Target, the bacterial large ribosomal subunit protein uL23: MKDPRDIIIAPHISERSMMDMEEKGWYTFKVALKSNKTEIKSAIEEIFDVAVEKVTTNRMPGKKRRMGHTQGRTPKWKKARVKLAEGDRIEIFEGV

Starting binder, a nanobody (VHH): EVQLQASGGGLVQAGGSLRLSCAASGRTLRVVIMAWFRQAPGKEREFVTAINTVFGSTSYTDSVKGRFTISRDNAKNTVYLEMNSLKPEDTAVYYCATVLRPTITISSRPEDYDYWGQGTQVTVSS

Predicted structure:
Amino acid sequence: MKDPRDIIIAPHISERSMMDMEEKGWYTFKVALKSNKTEIKSAIEEIFDVAVEKVTTNRMPGKKRRMGHTQGRTPKWKKARVKLAEGDRIEIFEGV
Amino acid sequence: EVQLQASGGGLVQAGGSLRLSCAASGRTLRVVIMAWFRQAPGKEREFVTAINTVFGSTSYTDSVKGRFTISRDNAKNTVYLEMNSLKPEDTAVYYCATVLRPTITISSRPEDYDYWGQGTQVTVSS
Repeated sequence: MKDPRDIIIAPHISERSMMDMEEKGWYTFKVALKSNKTEIKSAIEEIFDVAVEKVTTNRMPGKKRRMGHTQGRTPKWKKARVKLAEGDRIEIFEGV
Repeated sequence: EVQLQASGGGLVQAGGSLRLSCAASGRTLRVVIMAWFRQAPGKEREFVTAINTVFGSTSYTDSVKGRFTISRDNAKNTVYLEMNSLKPEDTAVYYCATVLRPTITISSRPEDYDYWGQGTQVTVSS
């Protein structure tokens, strides 16, 4: 796992993450389960050329799903919240 | 600074296939969005396809869906365009391009792209 692009997996878009971005300037991503805050910070800084002030992480258990008569779960994943330094931003939605 | 090198063009018969490559060098981690555009003689540059090299998401213009496939090899800092079922109207110079601003959003507008590779000619005969 030397490539920062293997650490940051996808943007996480939810009603909650959208509110956090609008109100507080926090960006939310899905990240590799075995990544730590230091690796996440470095990856975001290198990929996007931004300064990261804070990173928080949570392991997410996956959601229950029904498939006919069976139940299962979506895979576990790690959520990272990243606060960028003032003046730095990442364009996550379509541009103007 | 980033440099892009497009290659793999050539002459093929209609129905044939080609694979284009766009290799990045320099500050390659900054290449988040890699797009392919094409320009036929006398026409404006048009969007073909793009990939987000970090997340793997892709976008295709309608006329190439099902025929063209974009992919990435981050270990080689290279993006590939597999073109199948080629038609004479696919004849054009193909360019790869990237954006330096911090974005994860694919744009179909050429004016949103900052760095362009030299083109590679694709000619499809009937």

The site on uL23 combines helical residues (Pro4, Arg5 and Glu46 to Phe48), strand residues (Ile9 to Pro11 and Phe29) and loops that include Ile8, Asp49, Val50 and the stretch from Arg89 to Glu94. In the starting complex, the nanobody's CDR1 lies against target Pro4, Arg5, Glu46, Phe48 and Asp49. CDR2 covers the nonpolar surface around target Ile8 to Pro11, while CDR3 runs beside target Ile90 to Glu94 and pairs its backbone with that of Glu91. Framework residues Asn74 and Asn77 hydrogen-bond to target Arg5. Both chains are numbered sequentially, with no antibody numbering scheme.

All structures and outcomes here are computed, and none was measured in the laboratory. Each round is compared with the parent sequence, meaning the best design up to that point.

## Round 1: I104T

Binder Ile104, in CDR3, packs against target Pro11, Phe48 and Ile92 and shares a backbone hydrogen bond with Glu91. With threonine here, the nanobody is predicted to bind more tightly, and I104T enters the parent sequence.

Thr104 gives up Pro11 but keeps the other contacts, and its hydroxyl adds hydrogen bonds to the backbone of target Glu91 and Ile92. Threonine is branched at the beta carbon, like isoleucine, so it can probably fill part of the same space while satisfying backbone polar groups that a hydrocarbon cannot.

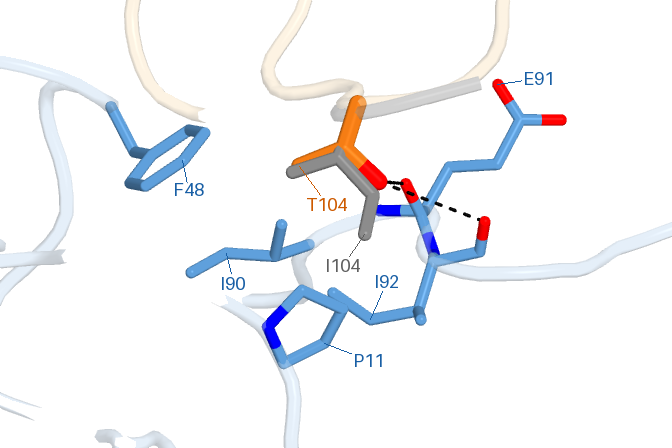
I104T beside target Pro11, Phe48, Glu91 and Ile92, with the old side chain in gray, the new one in orange and target residues in blue. Dashes in these pictures mark polar contacts in a single prediction; the discussion ignores those that don't recur across predictions.

## Round 2: F55Y

In CDR2, binder Phe55 rests on target Ile9, Ala10, Pro11 and Phe29. The tyrosine variant is predicted to bind far more weakly and is discarded.

Tyr55 still meets Ile9 to Pro11 but no longer reaches target Phe29, and binder Val32 loses its packing on target Phe48. The added hydroxyl may be hard to accommodate on this nonpolar patch, shifting the ring.

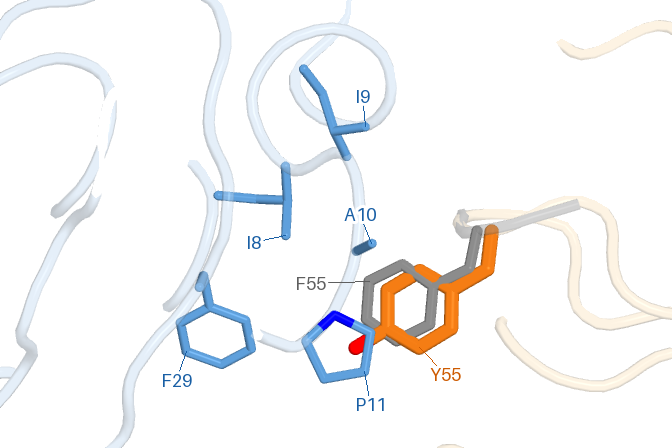
F55Y with target Ile8 to Pro11 and Phe29.

## Round 3: T104S

This replacement removes the methyl group of binder Thr104, which packs on target Phe48 and Ile92 and hydrogen-bonds to the backbone of Glu91 and Ile92. Predicted binding is weaker, so threonine stays.

Ser104 keeps its bonds to Glu91 but loses the packing and the bond to Ile92. New contacts elsewhere, including binder Phe55 with target Ile8, do not compensate. Together with round 1, this suggests that the position benefits from both parts of threonine: the hydroxyl for bonding and the methyl for packing.

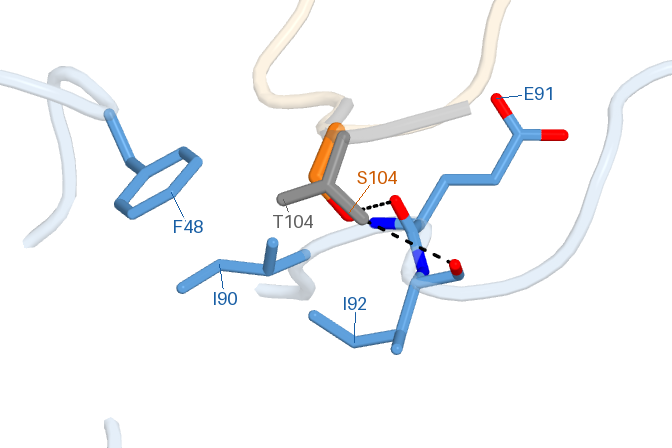
T104S with target Phe48 and Ile90 to Ile92.

## Round 4: R30H+R101N

Binder Arg30, in CDR1, hydrogen-bonds to the backbone of target Ile47 and lies against Asp49, while Arg101, in CDR3, forms a salt bridge with target Glu91. The double variant is predicted to bind much more weakly, and both arginines are retained.

No reliable bound arrangement emerges, so new contacts cannot be assigned. Losing long, positive side chains beside acidic target residues is a plausible cause, although the effects of the two replacements cannot be separated.

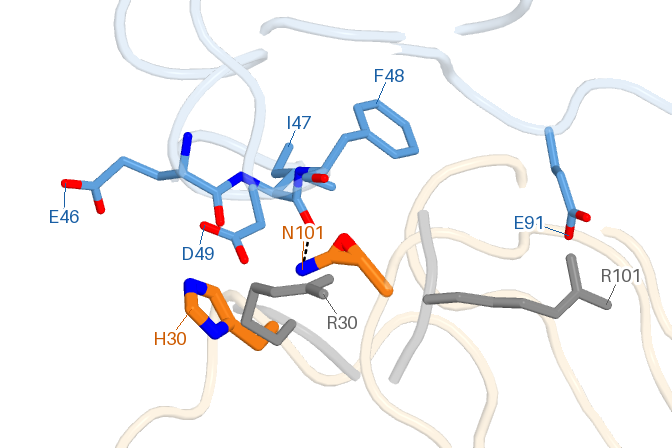
R30H+R101N with target Glu46 to Asp49 and Glu91.

## Round 5: T53L

Binder Thr53, in CDR2, only grazes target Arg5. Leucine at this position is predicted to bind far more weakly, leaving the parent sequence unchanged.

Leu53 makes the same marginal contact, so the contacts do not explain the loss. One possibility is that threonine helps shape the loop that presents binder Val54 and Phe55.

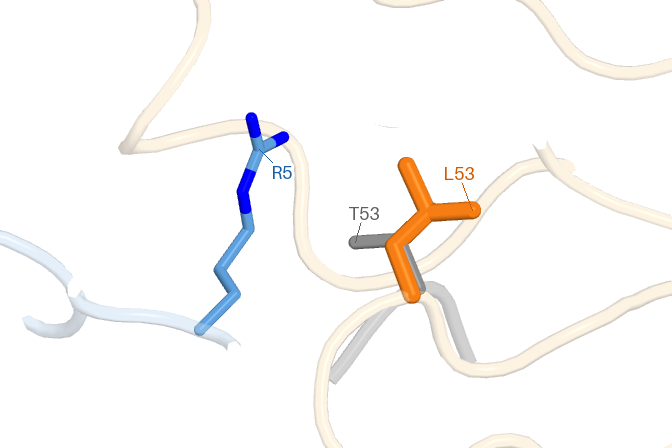
T53L near target Arg5.

## Round 6: L29I

Binder Leu29, in CDR1, packs against target Pro4, Arg5 and Glu46. Its isomer isoleucine gives tighter predicted binding, and L29I is carried forward.

Ile29 touches the same residues, so no new partner accounts for the gain. Moving the branch closer to the backbone may improve the fit against these helical residues or steady the loop.

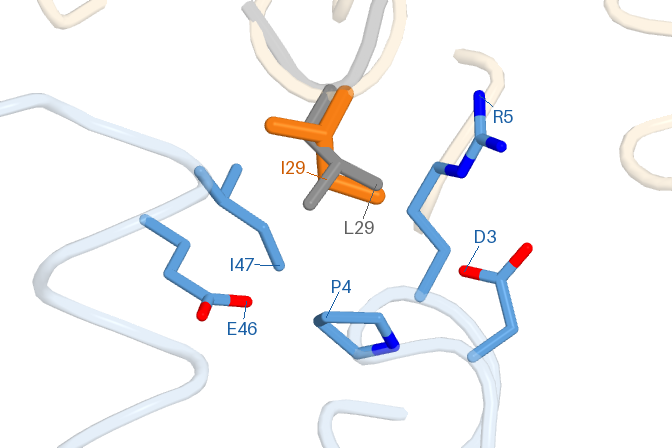
L29I with target Pro4, Arg5, Glu46 and Ile47.

## Round 7: T103N

In CDR3, binder Thr103 packs on target Glu91 and hydrogen-bonds to both its side chain and its backbone. With asparagine, the nanobody is predicted to bind far more weakly, and the replacement is dropped.

The variant cannot be placed on the target with confidence. Asparagine can also form hydrogen bonds, but its polar groups sit farther from the backbone, so the short reach and branched shape of threonine probably matter here.

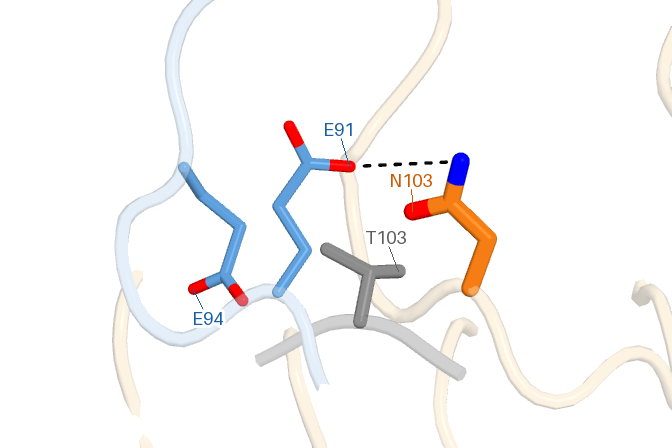
T103N with target Glu91 and Glu94.

## Round 8: I29S+R30G

Binder Ile29 packs on target Pro4, Arg5 and Glu46, and its neighbor Arg30 packs on Ile47 and Asp49, forming a salt bridge with the latter. Shrinking both makes predicted binding much weaker, and neither replacement is kept.

The modelled loop rearranges: Ser29 now touches target Asp49, Gly30 forms a backbone hydrogen bond with Ile47, and binder Arg27 takes over the salt bridge. Binder Val54 also loses target Ile8, and Asn74 loses its backbone bond to Arg5. The substitute salt bridge apparently cannot offset the lost packing, though neither replacement can be blamed individually.

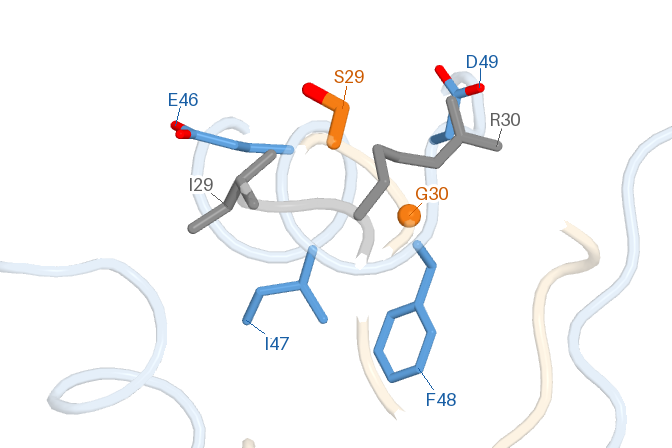
I29S+R30G with target Glu46 to Asp49, the old binder laid onto the new pose.

## Round 9: I29H+T103Y

These replacements put rings in place of binder Ile29, which lies on target Pro4, Arg5 and Glu46, and Thr103, which bonds to target Glu91. The result is predicted to bind far more weakly than the parent sequence and is set aside.

Its position on the target is too uncertain for contacts to be read. Round 7 suggests that losing Thr103 could be enough, so this round says little about histidine itself.

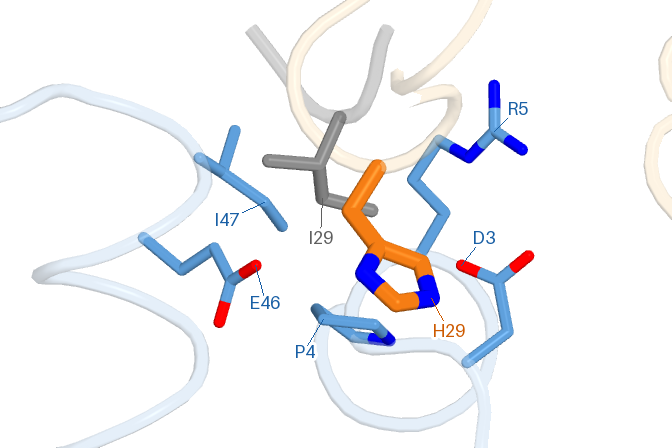
I29H with target Pro4, Arg5, Glu46 and Ile47.

## Round 10: T105K

Binder Thr105, in CDR3, hydrogen-bonds to the backbone of target Ile92 and Phe93. Lysine leaves predicted binding essentially unchanged, and the parent sequence stands.

Lys105 exchanges those bonds for packing on target Glu91 and Phe93, without forming a salt bridge. Elsewhere, binder Arg30 gains target Phe48 and Pro102 gains Arg89, while Ile29 loses Arg5. The gains and losses seem to balance.

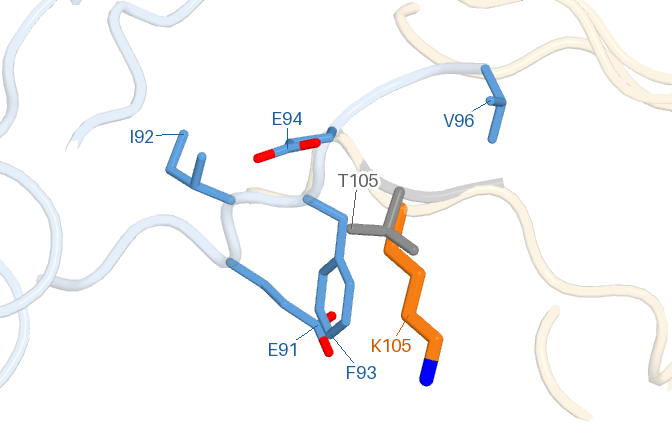
T105K with target Glu91 to Glu94 and Val96.

## Round 11: I29V+T105Y

Binder Ile29 contacts target Pro4, Arg5 and Glu46, and Thr105 bonds to the backbone of target Ile92 and Phe93. Replacing them with valine and tyrosine yields a design that is predicted to bind more tightly, and it becomes the parent sequence.

Val29 keeps Pro4 and Glu46 and trades Arg5 for Ile47, while binder Arg30 gains packing on target Phe48. Tyr105 lies against target Glu91, Phe93 and Glu94 and hydrogen-bonds to Glu94. Valine preserves the beta branch, and tyrosine offers a broad ring with a hydrogen-bond donor suited to an acidic neighbor. Either or both could supply the gain.

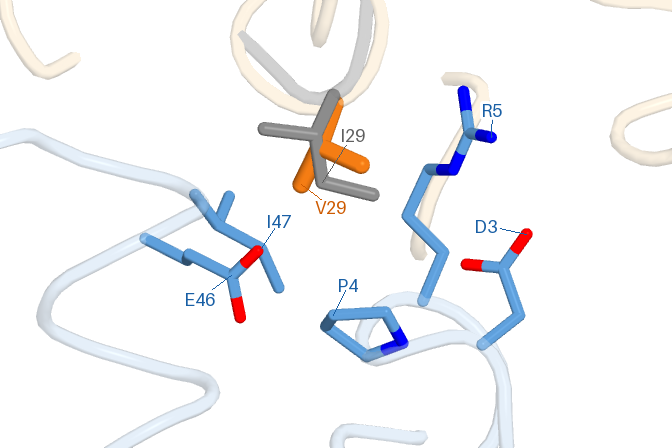
I29V with target Pro4, Arg5, Glu46 and Ile47.

## Round 12: R27E

Binder Arg27, in CDR1, has only a fleeting contact with target Asp49. Reversing its charge makes little difference to predicted binding, and the replacement is not adopted.

Glu27 has no persistent target contact. Binder Arg30 loses its contacts with target Ile47 and Phe48, at no evident cost. Position 27 is probably too peripheral for its charge to matter much.

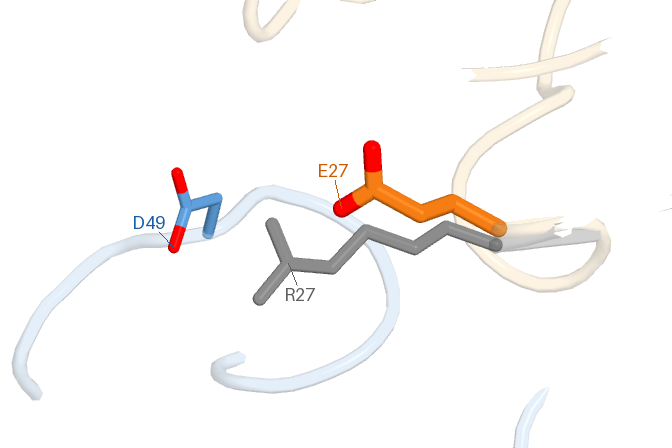
R27E near target Asp49.

## Round 13: T28F+Y105F

Binder Thr28, in CDR1, makes a backbone hydrogen bond to target Arg5, while Tyr105 packs on target Glu91, Phe93 and Glu94 and bonds to Glu94. With phenylalanine at both positions, the nanobody is predicted to bind far more weakly, so the parent sequence is kept.

Phe28 makes no lasting contact, and Phe105 retains only Phe93. Binder Val29 also loses target Pro4 and Ile47, and Arg30 loses its bond to the Ile47 backbone. A displaced CDR1 and the missing tyrosine hydroxyl are both plausible causes.

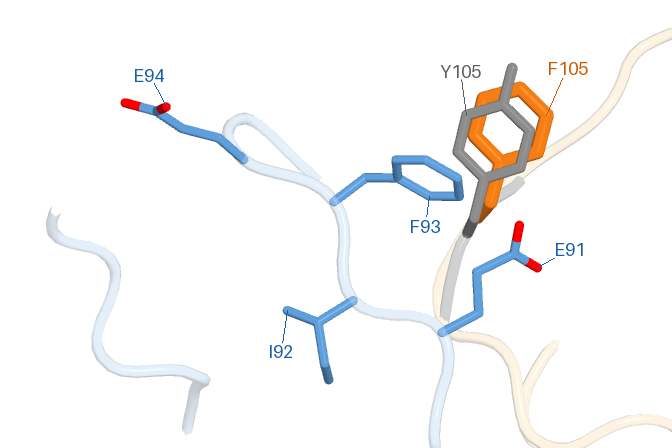
Y105F with target Glu91 to Glu94.

## Round 14: P102D+T104R

Binder Pro102 packs on target Phe48, Val50 and Ile90, and Thr104 packs on Phe48 and bonds to the backbone of Glu91 and Ile92. Both pair their own backbones with Glu91. Predicted binding becomes much weaker with the two charged residues, and neither is carried forward.

No dependable complex is obtained. Aspartate would bring a charge onto a nonpolar surface and remove proline's rigidity, while arginine may be too large for the space at position 104. Their separate contributions are unknown.

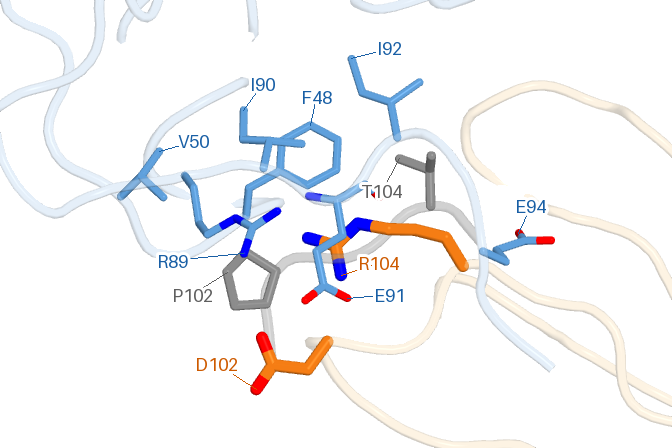
P102D+T104R with target Phe48, Val50 and Arg89 to Ile92.

## Round 15: F55Y

The replacement from round 2 is now made in the current parent sequence, where binder Phe55 still covers target Ile9 to Pro11 and Phe29. It is again predicted to bind far more weakly, and phenylalanine remains.

Tyr55 once more fails to reach target Phe29, this time without the loss at binder Val32. The repeat supports a local cause, most likely a poor fit for the hydroxyl.

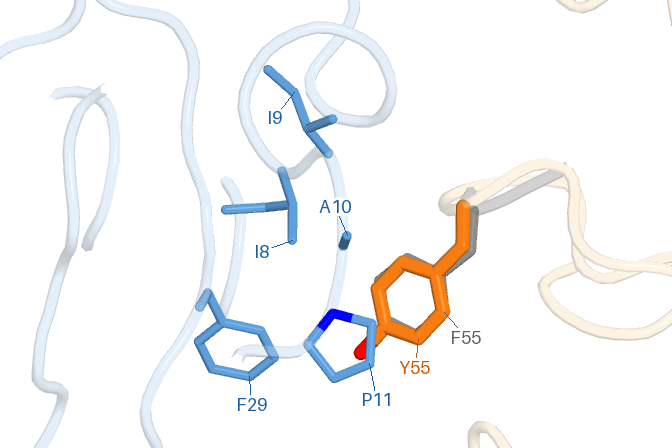
F55Y with target Ile8 to Pro11 and Phe29.

## Round 16: Y105D

Binder Tyr105 lies across target Glu91, Phe93 and Glu94, with a hydrogen bond to Glu94. The aspartate variant is predicted to bind much more weakly and is rejected.

Asp105 still touches Phe93 and Glu94 and bonds to their backbone, but it loses Glu91 and the bond to the Glu94 side chain. A negative charge near these glutamates is probably repelled, and the ring's packing surface is gone.

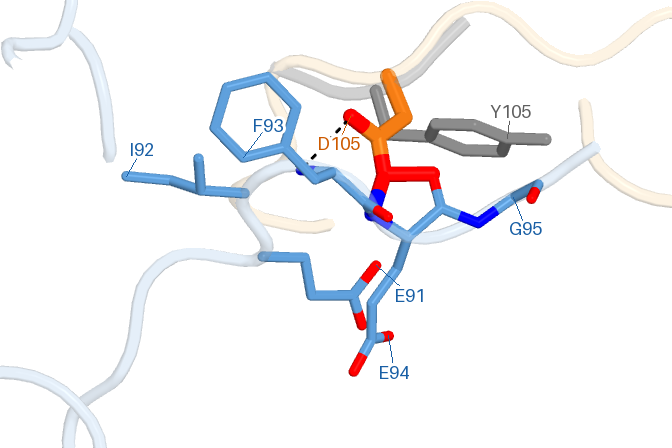
Y105D with target Glu91 to Gly95.

## The best design

The best design comes from round 11 and differs from the start by L29V+I104T+T105Y. It is predicted to bind far more tightly than the starting nanobody, with a confidently modelled interface.

Final sequence: EVQLQASGGGLVQAGGSLRLSCAASGRTVRVVIMAWFRQAPGKEREFVTAINTVFGSTSYTDSVKGRFTISRDNAKNTVYLEMNSLKPEDTAVYYCATVLRPTTYISSRPEDYDYWGQGTQVTVSS

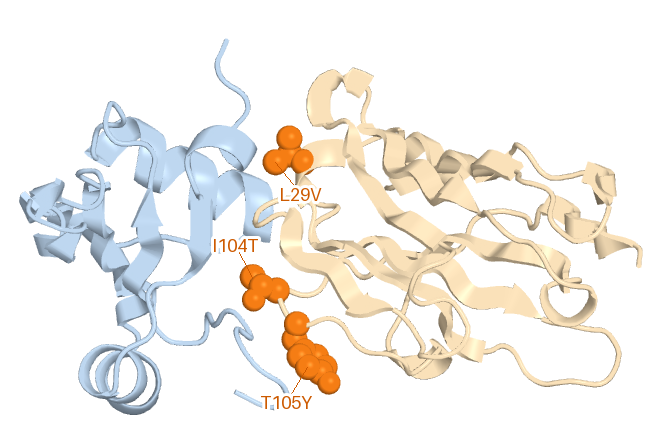
The whole final complex, with the target in pale blue, the binder in pale orange and the side chains that differ from the start as orange spheres.

## What uL23 wants from a binder

The predictions favor a CDR3 that pairs its backbone with target Glu91. Binder Thr103 adds short-range hydrogen bonds, and Thr104 combines a hydroxyl for the target backbone with a methyl beside Phe48. The best design also keeps Arg101 for its salt bridge and Pro102 for nonpolar packing, though these were only replaced in pairs. Position 105 accepts threonine, lysine or tyrosine, with tyrosine reaching target Glu94 in the best design.

In CDR1, the predictions favor a beta-branched nonpolar residue at position 29, against target Pro4 and Glu46, with Arg30 retained beside target Asp49. Position 27 tolerates either charge. In CDR2, they favor keeping Thr53, and Phe55 on the nonpolar patch formed by target Ile9 to Pro11 and Phe29.

The single replacements to avoid are leucine at binder position 53, tyrosine at 55, asparagine at 103, serine at 104 and aspartate at 105. The paired replacements also argue against shrinking positions 29 and 30 together, removing both Arg30 and Arg101, or placing charges at both 102 and 104.